The starting design is an antibody Fv that sits across a largely acidic helical stretch, and the neighbouring strands and loops, of a DUF6894 domain-containing protein from Hyphomicrobiales.

Target sequence: MPKYRFTTDDGKKVDRGDNPLDFADDKAATDAAQEALADMVHEVLPNGNSVDLTADVEDIAGKKIYHASLKFRGETADEGRARAAQLDAEADAAVDAVAKALDPDRNKTPN

Starting design: VH: QVQLVQSGAEVKKPGASVKVSCKAFGYTFLGYYIHWVRQAPGQGLEWVGWINANLGTTNYAQKFQGRVTMTRDTSISTAYMELSRLRSDDTAVYYCARSGLIRKIIPIWGQGTMVTVSS VL: DIQMTQSPSSVSASVGDRVTIACRASESVGDELNWYQQRPGKAPQLLIYWADRLLSGVPSRFSGSGSGTDFTLTINSLQPEDFATYYCQQDYSDSVTFGGGTKLEIK

Antibody residues are marked HC (heavy chain) or LC (light chain) and numbered sequentially along each chain. All structures and binding effects described here are computed predictions rather than experimental measurements.

In CDR-H3, HC L101 rests against target F23, and HC I102 against target F6, L21 and A32, while HC R98 and R103 form salt bridges with target D39 and E43, respectively. The light chain meets the target between D10 and D15 and around E43 and L45. Each variant is made from, and compared with, the best design so far, called the incumbent.

The first variant, HC G100Y, puts a large aromatic side chain on a CDR-H3 glycine that only grazes target D39. Predicted affinity decreases, and the starting design remains the incumbent. No reliable pose emerges, so contacts cannot explain the result, though the loop may need the small size or backbone freedom of glycine.

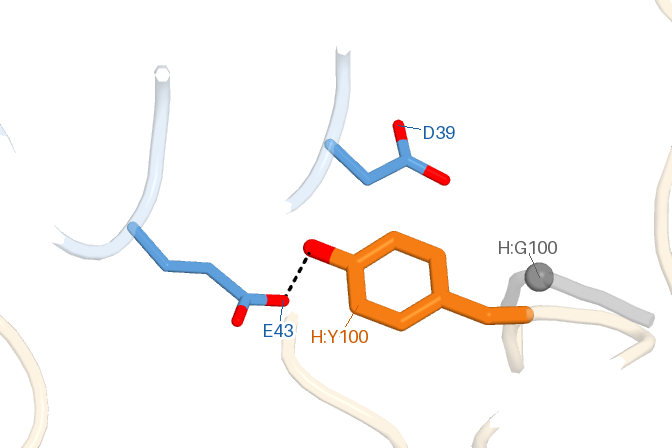
HC G100Y is shown near target D39 and E43, with the old side chain gray, the new one orange and target residues blue. Dashes in these pictures mark polar contacts in a single prediction; the description keeps to bonds found in a majority of the models.

LC L55N replaces a CDR-L2 leucine lying against target E43 with a polar residue of similar size. The mutation is predicted to impair binding and is dropped. This variant cannot be placed on the target with confidence either, leaving the reason for the loss in this background uncertain.

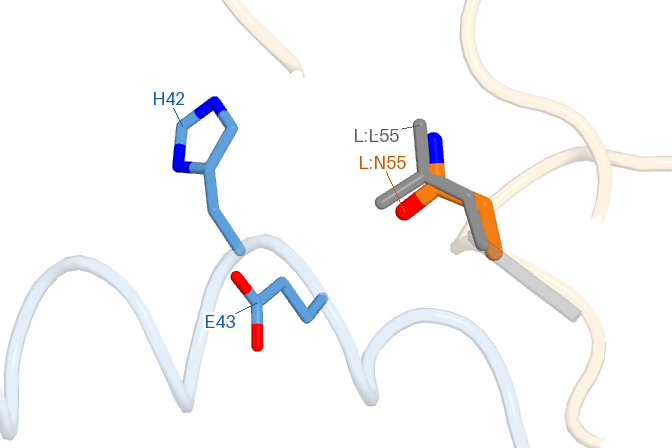
LC L55N is shown with target H42 and E43.

The next variant combines HC G31Y with LC R53S. The glycine, in CDR-H1, has no consistent target contact. The arginine, in CDR-L2, forms a salt bridge with target D10 but also lies against the like-charged target K12. Predicted affinity increases greatly, and both mutations are carried forward.

HC Y31 hydrogen-bonds to target D31 and covers target D31, A32 and E35 on the helix, while LC S53 merely brushes target K13. Elsewhere, HC I102 reaches target A36, HC R103 gains packing and a hydrogen bond with target T8, and HC Y32 stops packing against target E35. Both the added helix coverage and relief of charge repulsion may contribute, but their shares cannot be separated.

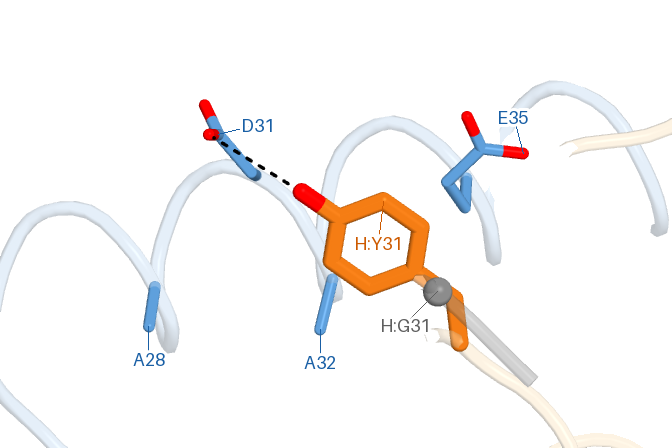
HC G31Y is shown with target A28, D31, A32 and E35.

HC I105F exchanges a CDR-H3 isoleucine that touches target E43 for phenylalanine. The change is predicted to be tolerated without benefit, so the incumbent stands. The ring touches the same glutamate, suggesting that either hydrophobic side chain serves. HC I102 loses its packing with target A36, and HC R103 with target T8, at no evident net cost.

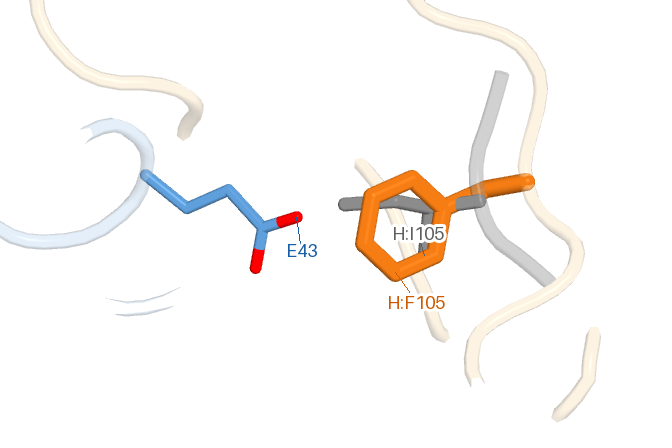
HC I105F is shown beside target E43.

In CDR-H1, HC Y32I removes a tyrosine that hydrogen-bonds to target E35 and D39 and leans on the latter. This variant is predicted to bind more tightly and becomes the incumbent. The isoleucine itself hardly reaches target E35, but HC R98 gains a salt bridge to that residue and HC Y31 extends to target A28. The smaller side chain probably lets these residues settle against the helix, outweighing the lost hydrogen bonds.

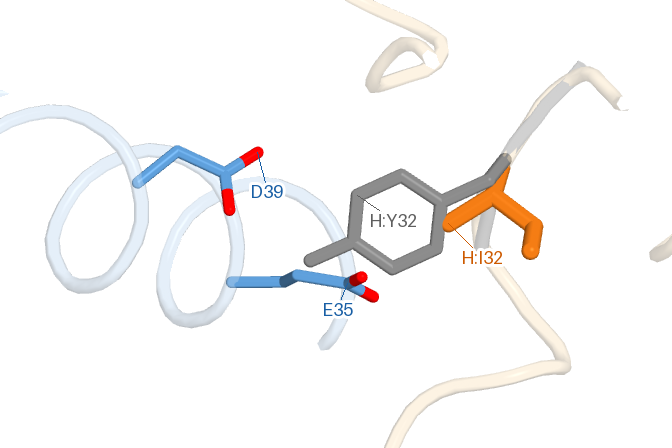
HC Y32I is shown with target E35 and D39.

HC R98N shortens and neutralizes the CDR-H3 arginine that now pairs with both target E35 and D39. The mutation is predicted to be severely damaging, and arginine stays. Asparagine makes no lasting target contact, and packing is also lost between HC Y31 and target A28 and between HC R103 and target T8. This acidic part of the helix appears to need a long, positively charged partner.

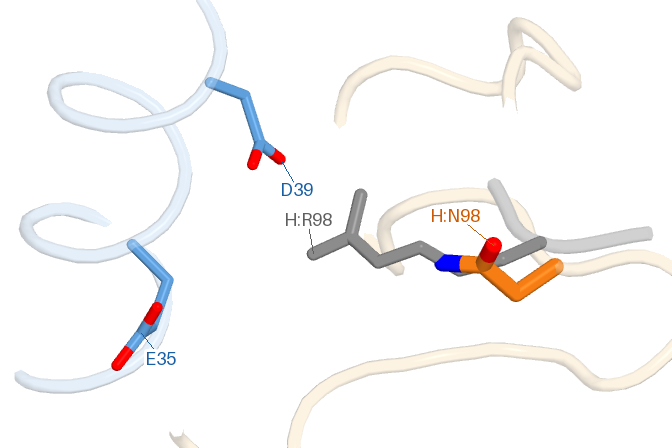
HC R98N is shown with target E35 and D39.

HC L55Y enlarges a CDR-H2 leucine that touches target M1 and D22. Predicted affinity is essentially unchanged, and leucine is retained. The tyrosine lies against target M1, F23 and A24 and hydrogen-bonds to the backbone of target A24. It seems to trade one set of contacts for another of similar worth, so an added hydrogen bond need not mean a gain.

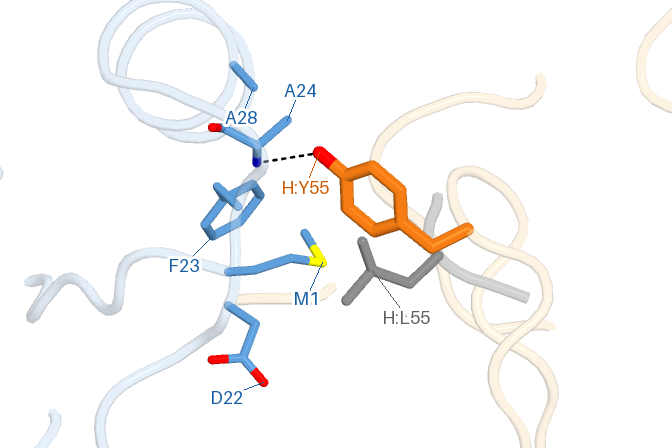
HC L55Y is shown with target M1, D22, F23, A24 and A28.

HC Y31T substitutes a short, branched side chain for the ring spanning target A28, D31, A32 and E35. The variant is predicted to bind more weakly and is set aside. Threonine still meets target A32 and E35 but falls short of the other two, which suggests that breadth of contact along the helix matters here.

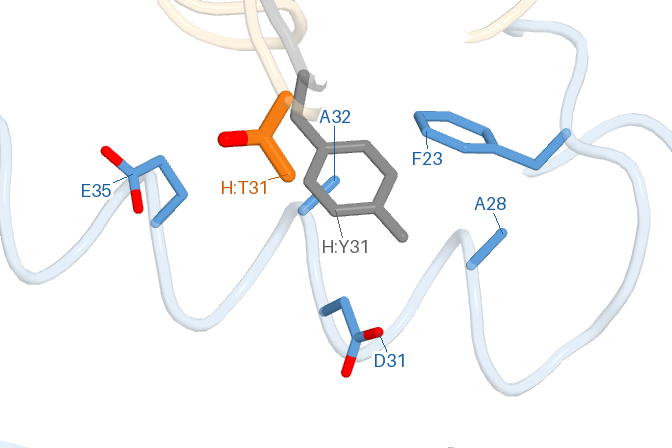
HC Y31T is shown with target F23, A28, D31, A32 and E35.

HC T28H and HC I102K are introduced together. The CDR-H1 threonine hydrogen-bonds to target E35, and the CDR-H3 isoleucine nestles against target F6, A32 and A36. Predicted affinity decreases sharply, and neither mutation is kept. The variant has no dependable bound structure. Placing a lysine charge on a nonpolar patch is a plausible cause, but the histidine could also be responsible.

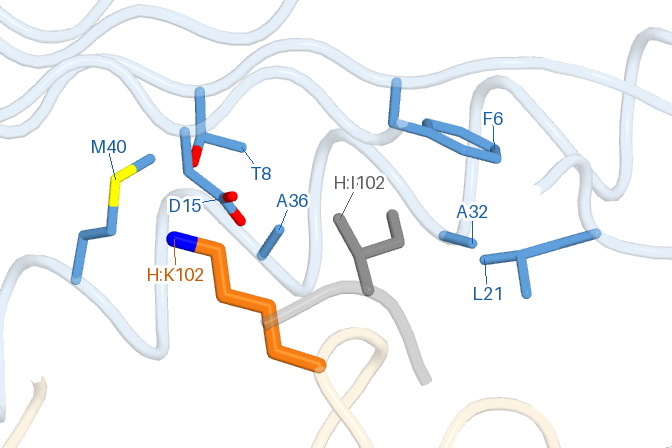
HC I102K, laid onto the incumbent's pose, is shown with target residues including F6, A32 and A36.

Another pair, HC I102M and HC R103M, alters the same isoleucine and its neighbour. The arginine forms salt bridges with target D10 and E43, hydrogen-bonds to target T8 and lies along target T8 and M40. The pair is predicted to be very harmful and is discarded. With no trustworthy pose, the new contacts are unknown. Methionine cannot form the salt bridges and may fit the nonpolar patch less well than isoleucine, but neither effect is isolated.

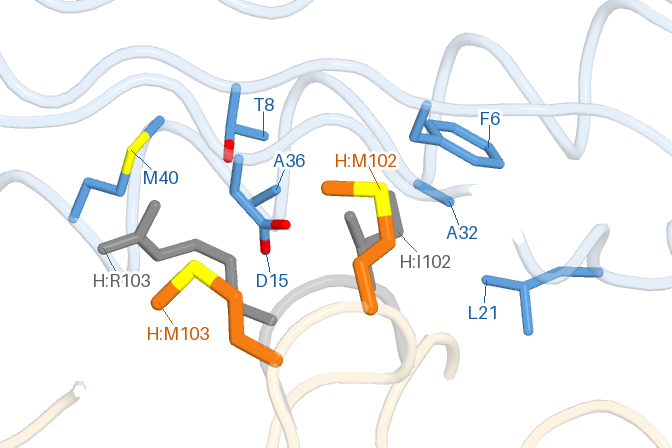
HC I102M and R103M are shown with target residues including F6, T8, A32, A36 and M40.

In CDR-L2, LC W50A is combined with the reversion LC S53R. The tryptophan rests on target D15 and hydrogen-bonds through its backbone to target K13, which the serine only skims. Together the mutations are predicted to impair binding greatly, so the incumbent is unchanged.

LC A50 keeps the backbone bond but loses target D15. LC R53 again pairs with target D10 while crowding target K12, and LC S56 gains a hydrogen bond to the backbone of target P46. Meanwhile, HC I102 loses target A36 and HC R103 loses target T8, contacts that appeared in the variant carrying LC R53S. The returning arginine may therefore disturb CDR-H3, although removal of the tryptophan ring could equally account for the outcome.

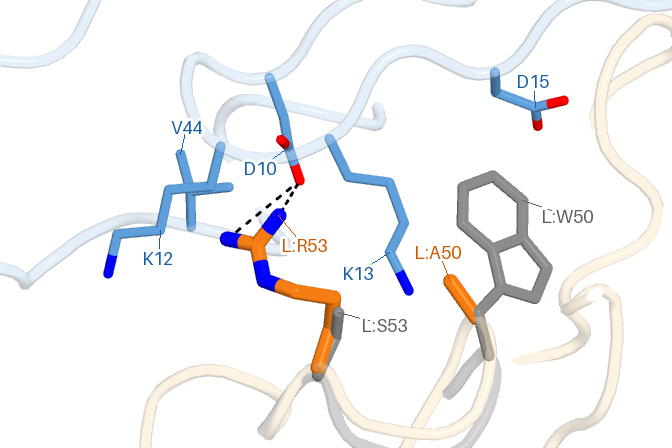
LC W50A and S53R are shown with target D10, K12, K13, D15 and V44.

LC E32K reverses the charge of a CDR-L1 glutamate that has no stable contact in the incumbent, though it lies near target D15 in the starting design. The mutation is predicted to be advantageous and is carried forward. Lysine forms a salt bridge with target D15, so the likely source of the gain is an attraction that glutamate cannot offer.

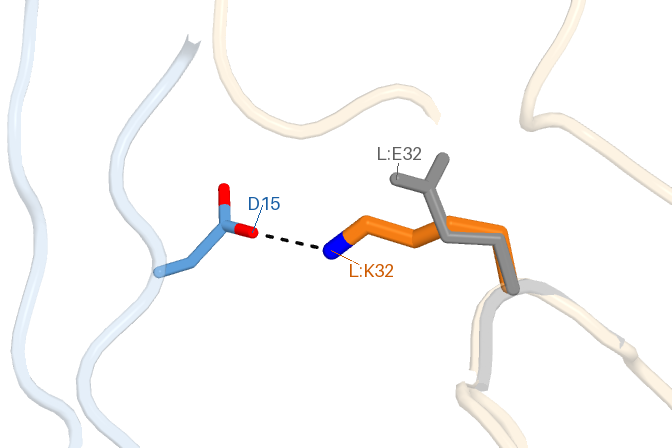
LC E32K is shown beside target D15.

HC Y31L puts an aliphatic side chain in place of the tyrosine, which in the new incumbent touches target F23, A28, D31, A32 and E35. Predicted affinity decreases, and tyrosine stays. Leucine holds target D31, A32 and E35 but misses F23 and A28, while LC L54 gains a backbone hydrogen bond to target K12. As with threonine, the smaller side chain seems unable to cover enough of the surface.

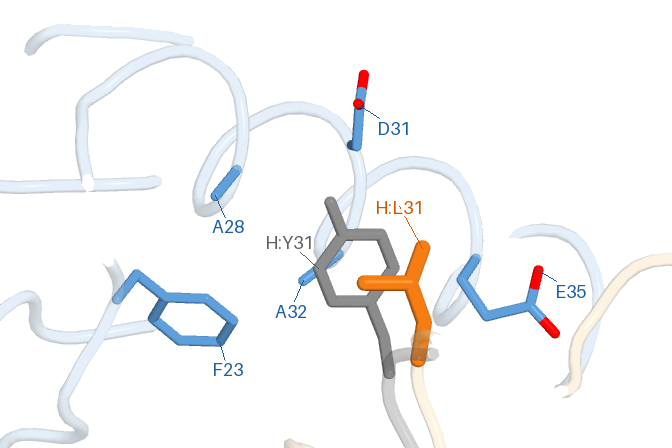
HC Y31L is shown with target F23, A28, D31, A32 and E35.

HC Y27T trims another CDR-H1 tyrosine, one that rests against target H42 and hydrogen-bonds to it. The change is predicted to be harmless but offers no advantage and is not adopted. Threonine gives up target H42 and makes only glancing contact with target E35, implying that the histidine contact contributes little.

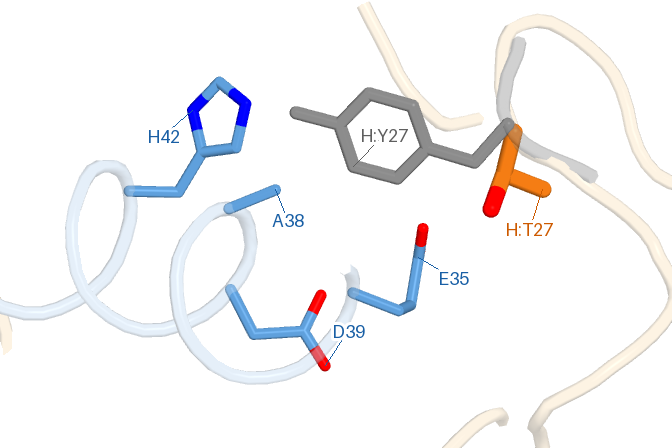
HC Y27T is shown with target E35, A38, D39 and H42.

LC L55N is now made in the current incumbent, where the leucine still lies against target E43. Predicted affinity stays about the same, and leucine is kept. Asparagine has no persistent target contact. Since the same mutation is predicted to be harmful in the starting design, the interactions acquired since may make the interface less dependent on this leucine.

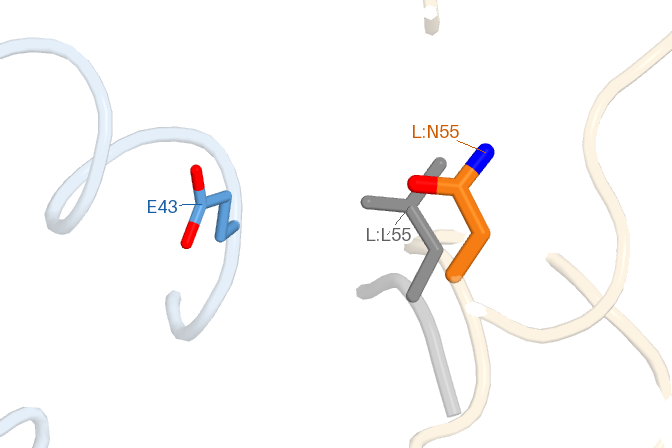
LC L55N is shown beside target E43.

LC K32N replaces the lysine paired with target D15 by a shorter, neutral amide. The variant is predicted to bind more weakly, so lysine remains. Asparagine does not engage the target, and new packing of LC W50 against target K13 evidently fails to compensate. Lysine thus outranks both an acidic and a neutral residue, supporting the salt bridge as the source of its benefit.

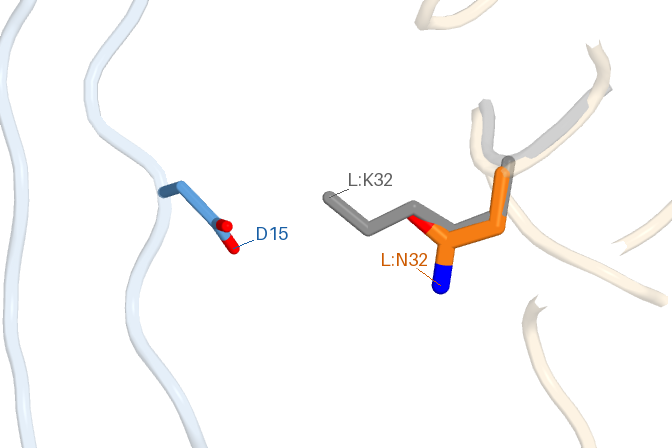
LC K32N is shown beside target D15.

The best design overall carries HC G31Y, HC Y32I, LC E32K and LC R53S, and is predicted to bind far more tightly than the starting design, with a confidently modelled interface.

Final design: VH: QVQLVQSGAEVKKPGASVKVSCKAFGYTFLYIYIHWVRQAPGQGLEWVGWINANLGTTNYAQKFQGRVTMTRDTSISTAYMELSRLRSDDTAVYYCARSGLIRKIIPIWGQGTMVTVSS VL: DIQMTQSPSSVSASVGDRVTIACRASESVGDKLNWYQQRPGKAPQLLIYWADSLLSGVPSRFSGSGSGTDFTLTINSLQPEDFATYYCQQDYSDSVTFGGGTKLEIK

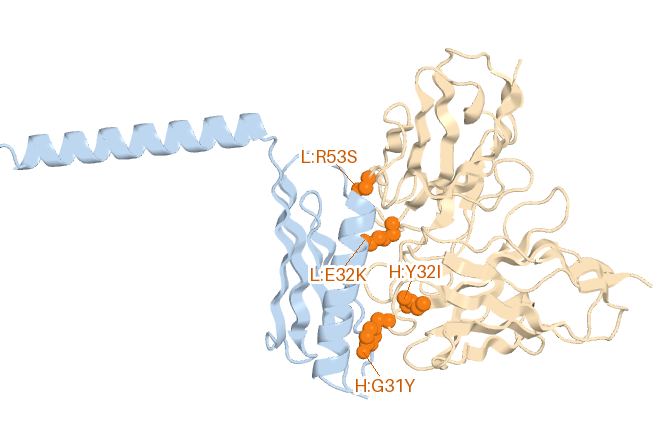
The final complex is shown with the target pale blue, the binder pale orange and side chains that differ from the start as orange spheres.

Against this target, the predictions favor long, positively charged side chains placed at particular acids: HC R98 at target E35 and D39, LC K32 at target D15, and probably HC R103 at target D10 and E43. They also favor a broad aromatic ring at HC 31 to cover the helix, with isoleucine rather than tyrosine beside it at HC 32. Nonpolar HC I102 on target F6, A32 and A36 and aromatic LC W50 on target D15 appear worth keeping, although these two, like HC R103, are varied only in pairs.

The predictions argue against tyrosine at HC 100, smaller side chains at HC 31, and short neutral ones at HC 98 or LC 32. Less certainly, they disfavor a charge at HC 102 and arginine at LC 53, next to target K12. HC 27, HC 55 and HC 105 each accept the one alternative tried, whereas tolerance at LC 55 depends on the rest of the interface.